Interviewer: The target is a pyridoxamine 5'-phosphate oxidase family protein from Amycolatopsis.

Target sequence: MKPHRPRELTREEALRCLASVRVGRLVYTHQALPAIRPVHHVVDDGEVLIRGHAGSALLPALDTVVAYEADSVSGDDRIGWSVTVTGVARRLDGTDLGERLRQWANGDAGYVIWIHPELVTGFGAAEENGTA

Starting minibinder: MSRAEALRELKRDVRKYRRLIRRVRERGGGLSKIERFRVVRYLRAYIPVLIGEYAFKEGLTYEEALREVEQ

Structure prediction before any mutation:
């Protein structure tokens, strides 16, 4: 079968694709090496919000430049799209969260990692208007 | 460390990860197609992290730092 030819996604298309899934990989520096962790996220008003983990695994990412990547893969190992955002990871907790985010975050550790997407890249077929 | 030294180290690291990306693409070993794609994507995502950290430390925009790396 001929492979699909991906195209570059606009910022809006890429963020829509990112919003259509709930899990991705946070990429950050820990002890001078790349660390990669699967995490849960939502996209809220163009911002990436990552649910914190109990324990210390994500703490080295805070207040550093990170990348966050998600993709879609079909059952035939076809890649629909791939999106990466880059920005500084910041902690949100307590009264900085709205009620919806507090409920979402309360399931694990009670804090959220906020990334403003300073650089957004994406490839593949864009998701239409999101189903969420 | 001086800015010139930091830039030389950044360039060295960026070249290292770019070579690693090429090697994974050409010689993925026992990796599946999806595994190879994801490893390449993760390594590519890390390069902007390195450039961004340099930009932050030196008071540059990302684009300014990228231009220095590519010179």
């Amino acid at each position: 079968m001929k492979p699909h030819r991906p195209r570059e996604l606009t910022r809006e298309e890429a963020l829509r694709c990112l919003a259509s899934v709930r899990v991705g990989r946070l990429v950050y520096t820990h002890q001078a090496l790349p660390a990669i962790r699967p995490v849960h996220h939502v996209v809220d008003d163009g911002e990436v919000l990552i649910r914190g983990h109990a324990g210390s695994a994500l703490l080295p990412a805070l207040d550093t430049v990170v990348a966050y990547e998600a993709d879609s893969v079909s059952g035939d190992d076809r890649i629909g799209w791939s999106v990466t955002v880059t920005g500084v990871a910041r902690r949100l907790d307590g009264t900085d969260l709205g009620e919806r985010l507090r409920q979402w975050a309360n399931g694990d550790a009670g804090y959220v990692i906020w990334i403003h997407p300073e650089l957004v890249t994406g490839f593949g077929a864009a998701e239409e208007n999101g189903t969420a | 460390m001086s800015r010139a030294e930091a830039l030389r180290e950044l360039k060295r690291d960026v070249r290292k990860y770019r070579r690693l990306i090429r090697r994974v693409r050409e010689r993925g070993g026992g990796l599946s197609k999806i595994e190879r794609f994801r490893v390449v994507r993760y390594l590519r995502a890390y390069i902007p992290v390195l450039i961004g950290e340099y930009a932050f430390k030196e008071g540059l925009t990302y684009e300014e730092a990228l231009r220095e790396v590519e010179q």

Designer: All the structures and binding effects discussed here are computed predictions, not measurements.

Interviewer: What does F37L, in the binder's second helix, do?

Designer: It is predicted to weaken binding sharply. F37 rests against target I79 and S82, whereas the leucine mutant cannot be placed reliably on the target. That patch may need a broad aromatic face, and F37 stays.

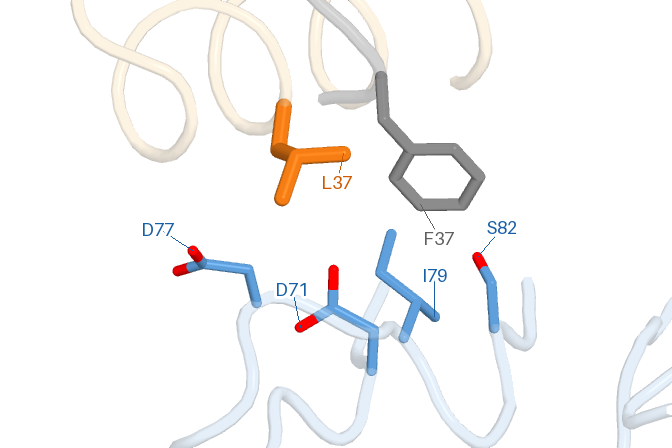
F37L near target D71, D77, I79 and S82, with the old side chain gray, the new one orange and target residues blue. Here and below, any dashes link polar atoms that lie close in one sampled model; some don't hold up in repeat predictions, and the text doesn't count them.

Interviewer: And Y42W, on the same helix?

Designer: This is predicted to boost binding greatly, and the mutant becomes the working design. Tyrosine lies against target R25 and I36 and hydrogen-bonds to R25. Tryptophan keeps that packing, extends it to target E69, and bonds to E69 instead. Its larger ring, with an NH suited to a carboxylate, probably fits better.

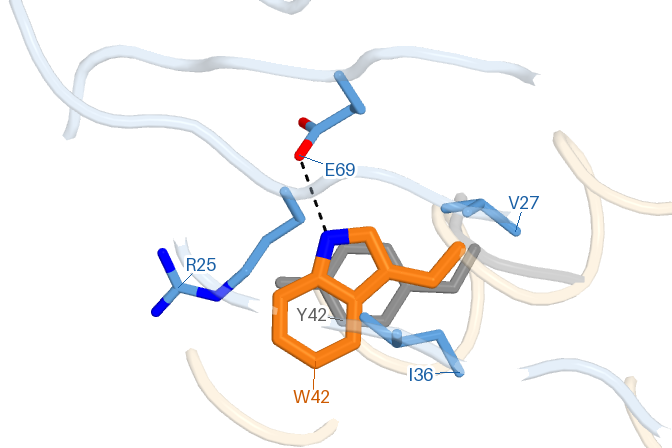
Y42W beside target R25, V27, I36 and E69.

Interviewer: With W42 in place, how does F37Y fare?

Designer: It is predicted to diminish binding, so phenylalanine remains. The ring still meets target I79 and gains a hydrogen bond to target S82. That bond may not repay the cost of stripping water from the hydroxyl.

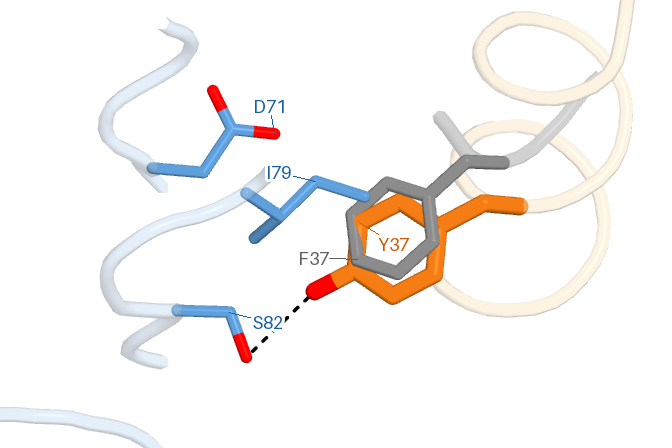
F37Y with target D71, I79 and S82.

Interviewer: What about reversing a charge with K33E?

Designer: Binding is predicted to weaken, and K33 is kept. The lysine grazes target D77, while glutamate finds no lasting partner. Binder R41 gains packing on target F123, but an acid near D77 is plausibly repelled.

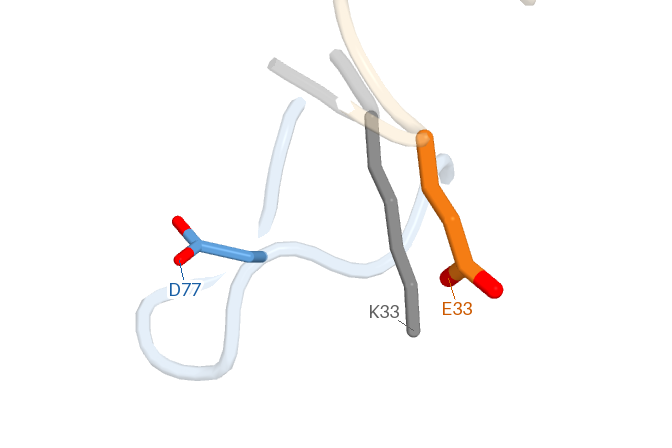
K33E near target D77.

Interviewer: What happens with A45G?

Designer: It is predicted to diminish binding severely and is dropped. Alanine lightly touches target A67 and T84; with glycine, no dependable bound arrangement emerges. The methyl group may fill a small space, and glycine may also loosen the second helix.

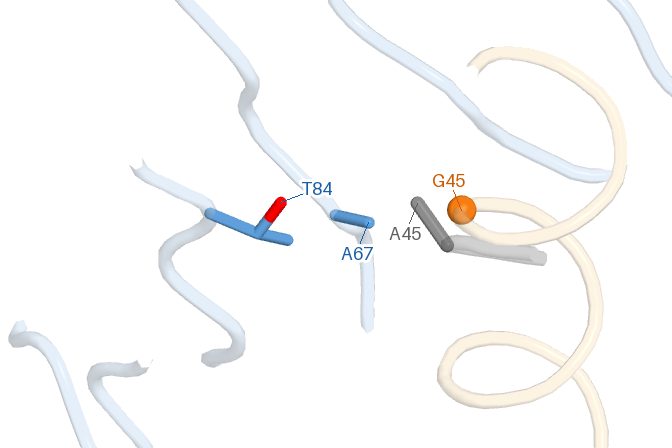
A45G facing target A67 and T84.

Interviewer: Farther along that helix, what does E53N do?

Designer: It is predicted to strengthen binding and joins the working design. Both side chains lean on target V65 and hydrogen-bond to its backbone, so the local contacts don't explain the gain. Elsewhere, binder F37 and R41 pick up packing against target F123, which may contribute.

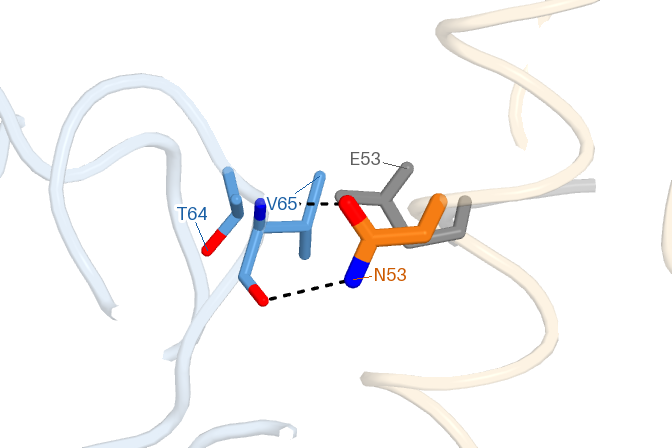
E53N beside target T64 and V65.

Interviewer: How about R38A+R41K?

Designer: The pair is predicted to weaken binding greatly, so both arginines stay. A38 gives up the salt bridge to target D71. K41 forms salt bridges with target E69 and D71 and still bonds to S82, but leaves target T84 and F123 and approaches the target's positively charged R25. Binder F37 also loses F123. Neither mutation can be blamed alone.

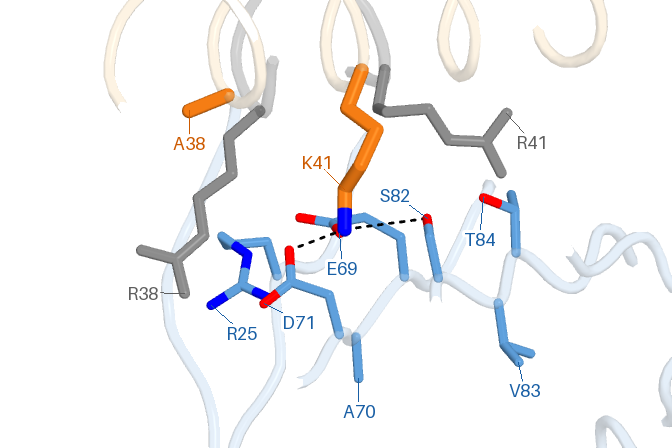
R38A+R41K among target R25, E69, D71, S82 and T84.

Interviewer: And N53Q+Y62M?

Designer: Together they are predicted to diminish binding sharply and are discarded. Q53 retains the contacts with target V65 and adds a hydrogen bond to target T29. In the third helix, M62 covers target L119 as tyrosine does. These contacts reveal neither the cause nor which mutation is responsible.

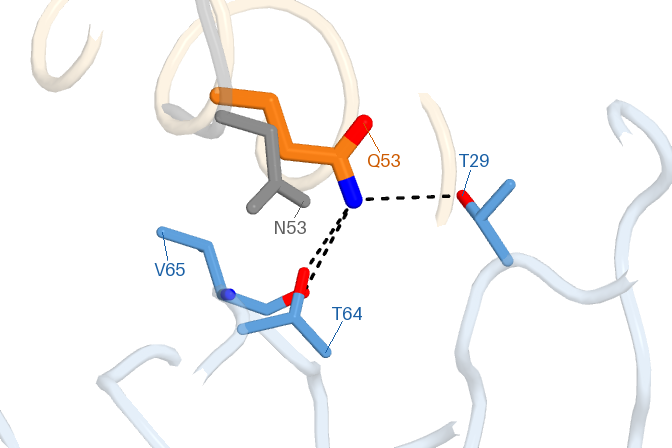
N53Q with target T29, T64 and V65.

Interviewer: What does W42F give?

Designer: It is predicted to weaken binding, so W42 stays. Phenylalanine keeps target I36 but trades R25 and E69 for V27 and P34. Binder R41 shifts from target T84 and F123 toward E69 and R25, and Y17, in the binder's first helix, loses target P34. Of the three aromatics, only tryptophan bonds to E69, which may explain its advantage.

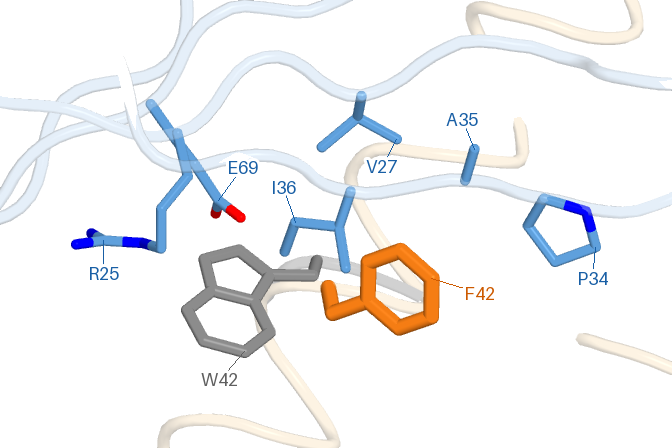
W42F among target R25, V27, P34, I36 and E69.

Interviewer: What about G52V?

Designer: Binding is predicted to diminish steeply, and glycine is retained. Valine presses on target V65, which glycine only brushes, and binder V49 and F56 reach it too. However, binder N53 loses both its packing and its backbone hydrogen bond there, suggesting that the added bulk displaces a more valuable interaction.

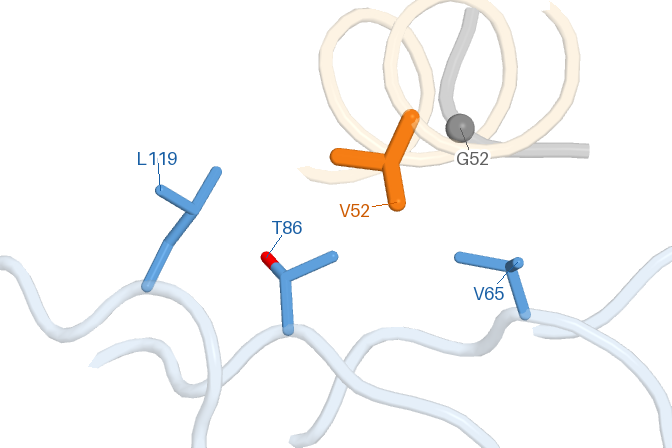
G52V near target V65, T86 and L119.

Interviewer: How does I34W turn out?

Designer: It is predicted to weaken binding greatly and is set aside. Isoleucine nestles against target V73, D77 and I79. Tryptophan loses D77, and binder R41 comes off target F123. The large ring may fit poorly beside this target loop.

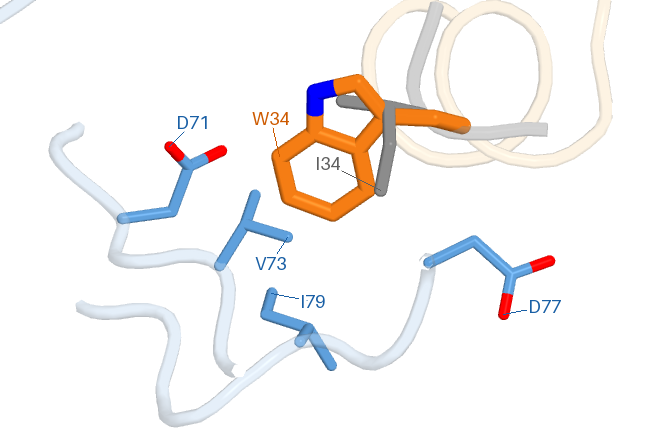
I34W beside target D71, V73, D77 and I79.

Interviewer: And removing a hydroxyl with Y46F?

Designer: That is predicted to diminish binding severely, so Y46 stays. The ring still lies on target V27 and P34, but its packing and hydrogen bond with target T29 disappear. Binder Y17 and W42 also lose packing on target P34 and E69, respectively. The hydroxyl seems to anchor this region.

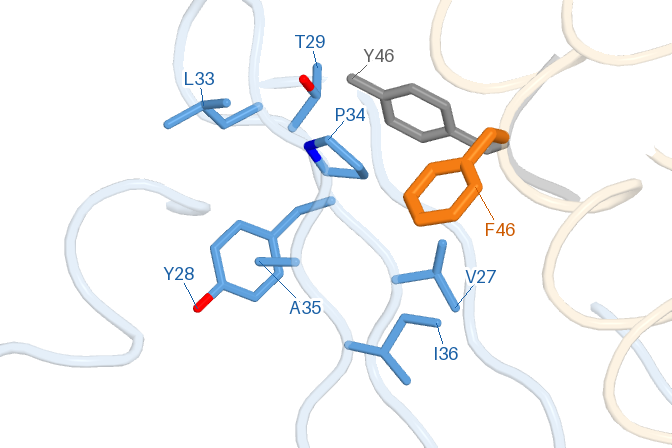
Y46F with target V27, Y28, T29, L33 and P34.

Interviewer: What comes of R44Q+P48K?

Designer: The pair is predicted to boost binding, and both enter the working design. Neither residue at binder position 44 engages the target steadily. P48 skims target V65, T86 and L119, while K48 skims T86 and T121. New packing appears elsewhere: binder Y46, V49 and F56 meet target Y28, V27 and V65, respectively. Removing proline might let the helix settle, but the two mutations' effects aren't separated.

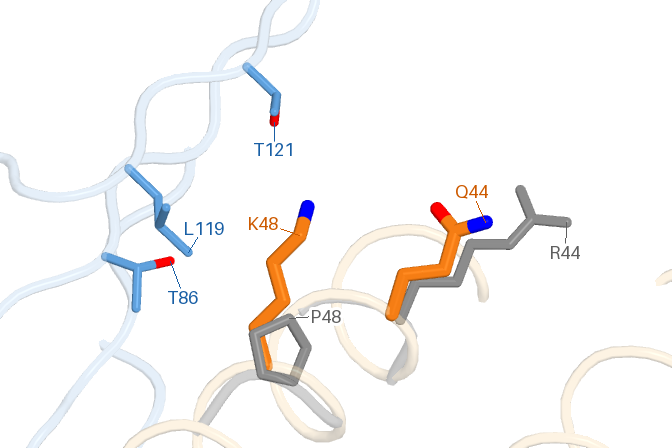
R44Q+P48K with target T86, L119 and T121.

Interviewer: On that background, what does Y46Q do?

Designer: It is predicted to weaken binding sharply and is not kept. Glutamine holds target V27 and P34 but loses Y28, L33 and T29, including the hydrogen bond. Binder Y17 also leaves target P34, and binder W42 leaves target R25. Taken with Y46F, this suggests that both ring and hydroxyl matter.

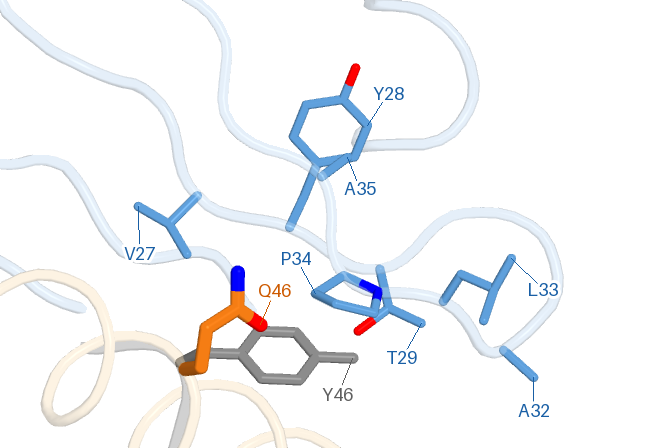
Y46Q among target V27, Y28, T29, L33 and P34.

Interviewer: How about R41Y+L50N?

Designer: This mutant is predicted to diminish binding greatly and is dropped. Y41 lies against target E69, S82 and F123 without arginine's hydrogen bonds to S82 and T84. Binder position 50 only grazes target T29 either way. Binder Y17, I34 and R38 each lose packing, hinting at a wider shift that either mutation could cause.

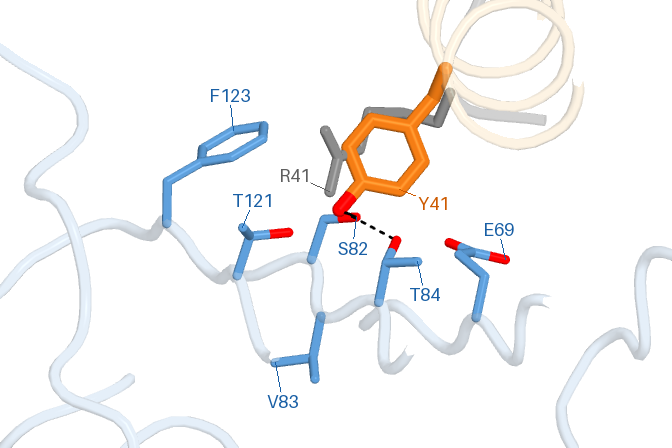
R41Y near target E69, S82, T84 and F123.

Interviewer: What happens with A45V?

Designer: Binding is predicted to weaken, so alanine remains. Valine sits more firmly on target V27 and T84, but binder Y17, R38 and R41 lose packing on target P34, D71 and F123, respectively. Given the glycine result, alanine seems the best size, and it also favors helices more than either.

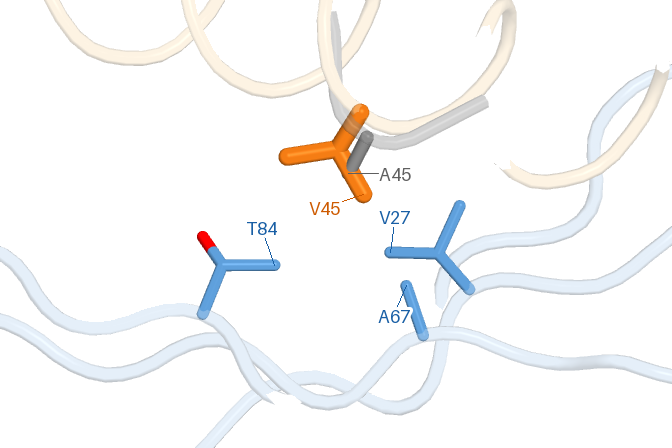
A45V facing target V27, A67 and T84.

Interviewer: And R41M?

Designer: Predicted binding is essentially unchanged, and the working design keeps R41. Methionine just brushes target E69 and S82, giving up the bonds to S82 and T84 and the packing on F123. Binder Y17 loses target P34 as well. Those contacts appear dispensable, so their loss alone is unlikely to explain other mutants' setbacks.

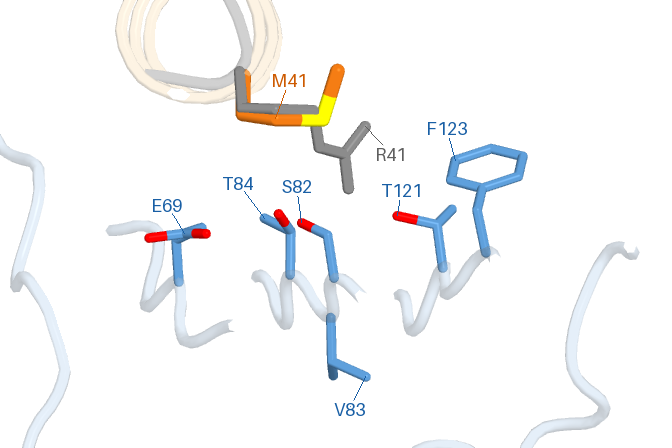
R41M beside target E69, S82, T84 and F123.

Interviewer: What does R38H do?

Designer: It is predicted to leave binding about the same, and R38 stays. Histidine replaces arginine's packing and salt bridge at target D71 with a hydrogen bond, so a polar partner may be enough there.

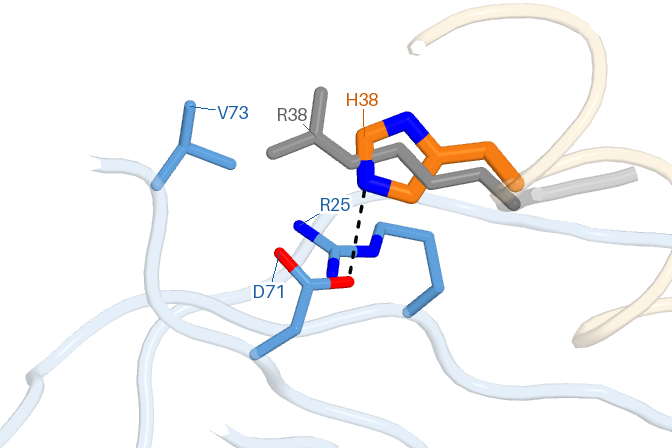
R38H with target R25, D71 and V73.

Interviewer: Which design comes out best overall?

Designer: The one carrying Y42W+R44Q+P48K+E53N, a combination predicted to strengthen binding greatly over the start.

Its sequence: MSRAEALRELKRDVRKYRRLIRRVRERGGGLSKIERFRVVRWLQAYIKVLIGNYAFKEGLTYEEALREVEQ

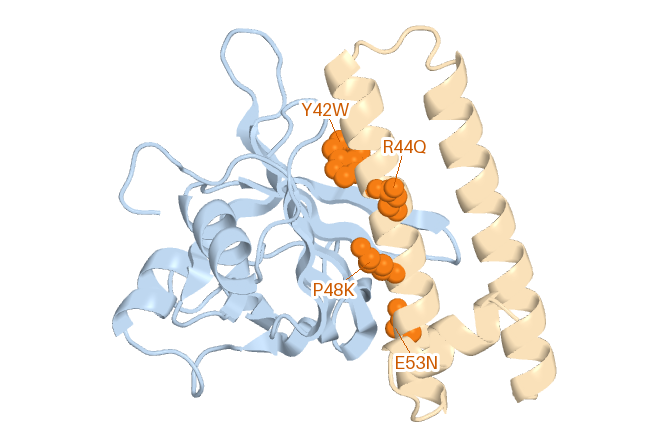
The final complex, with the target pale blue, the binder pale orange and side chains that differ from the start as orange spheres.

Interviewer: So what does this target want from a binder?

Designer: The predictions favor a helix laid across the target's strands, carrying three particular aromatics. Binder F37 offers a plain ring to target I79 and S82. W42 covers target R25 and I36 while bonding to E69, and Y46 covers target V27 and P34 while bonding to T29.

Around them, the favored binder has isoleucine at 34, small residues at 45 and 52, and asparagine at 53 against the backbone of target V65, along with the Q44 and K48 pair. Binder V49, F56 and Y62 add hydrophobic packing. Position 38 tolerates histidine opposite target D71, and position 41 tolerates methionine.

The predictions argue against extra bulk at binder positions 34, 45 and 52, glycine at 45, an acid at 33, and even conservative replacements of those three aromatics.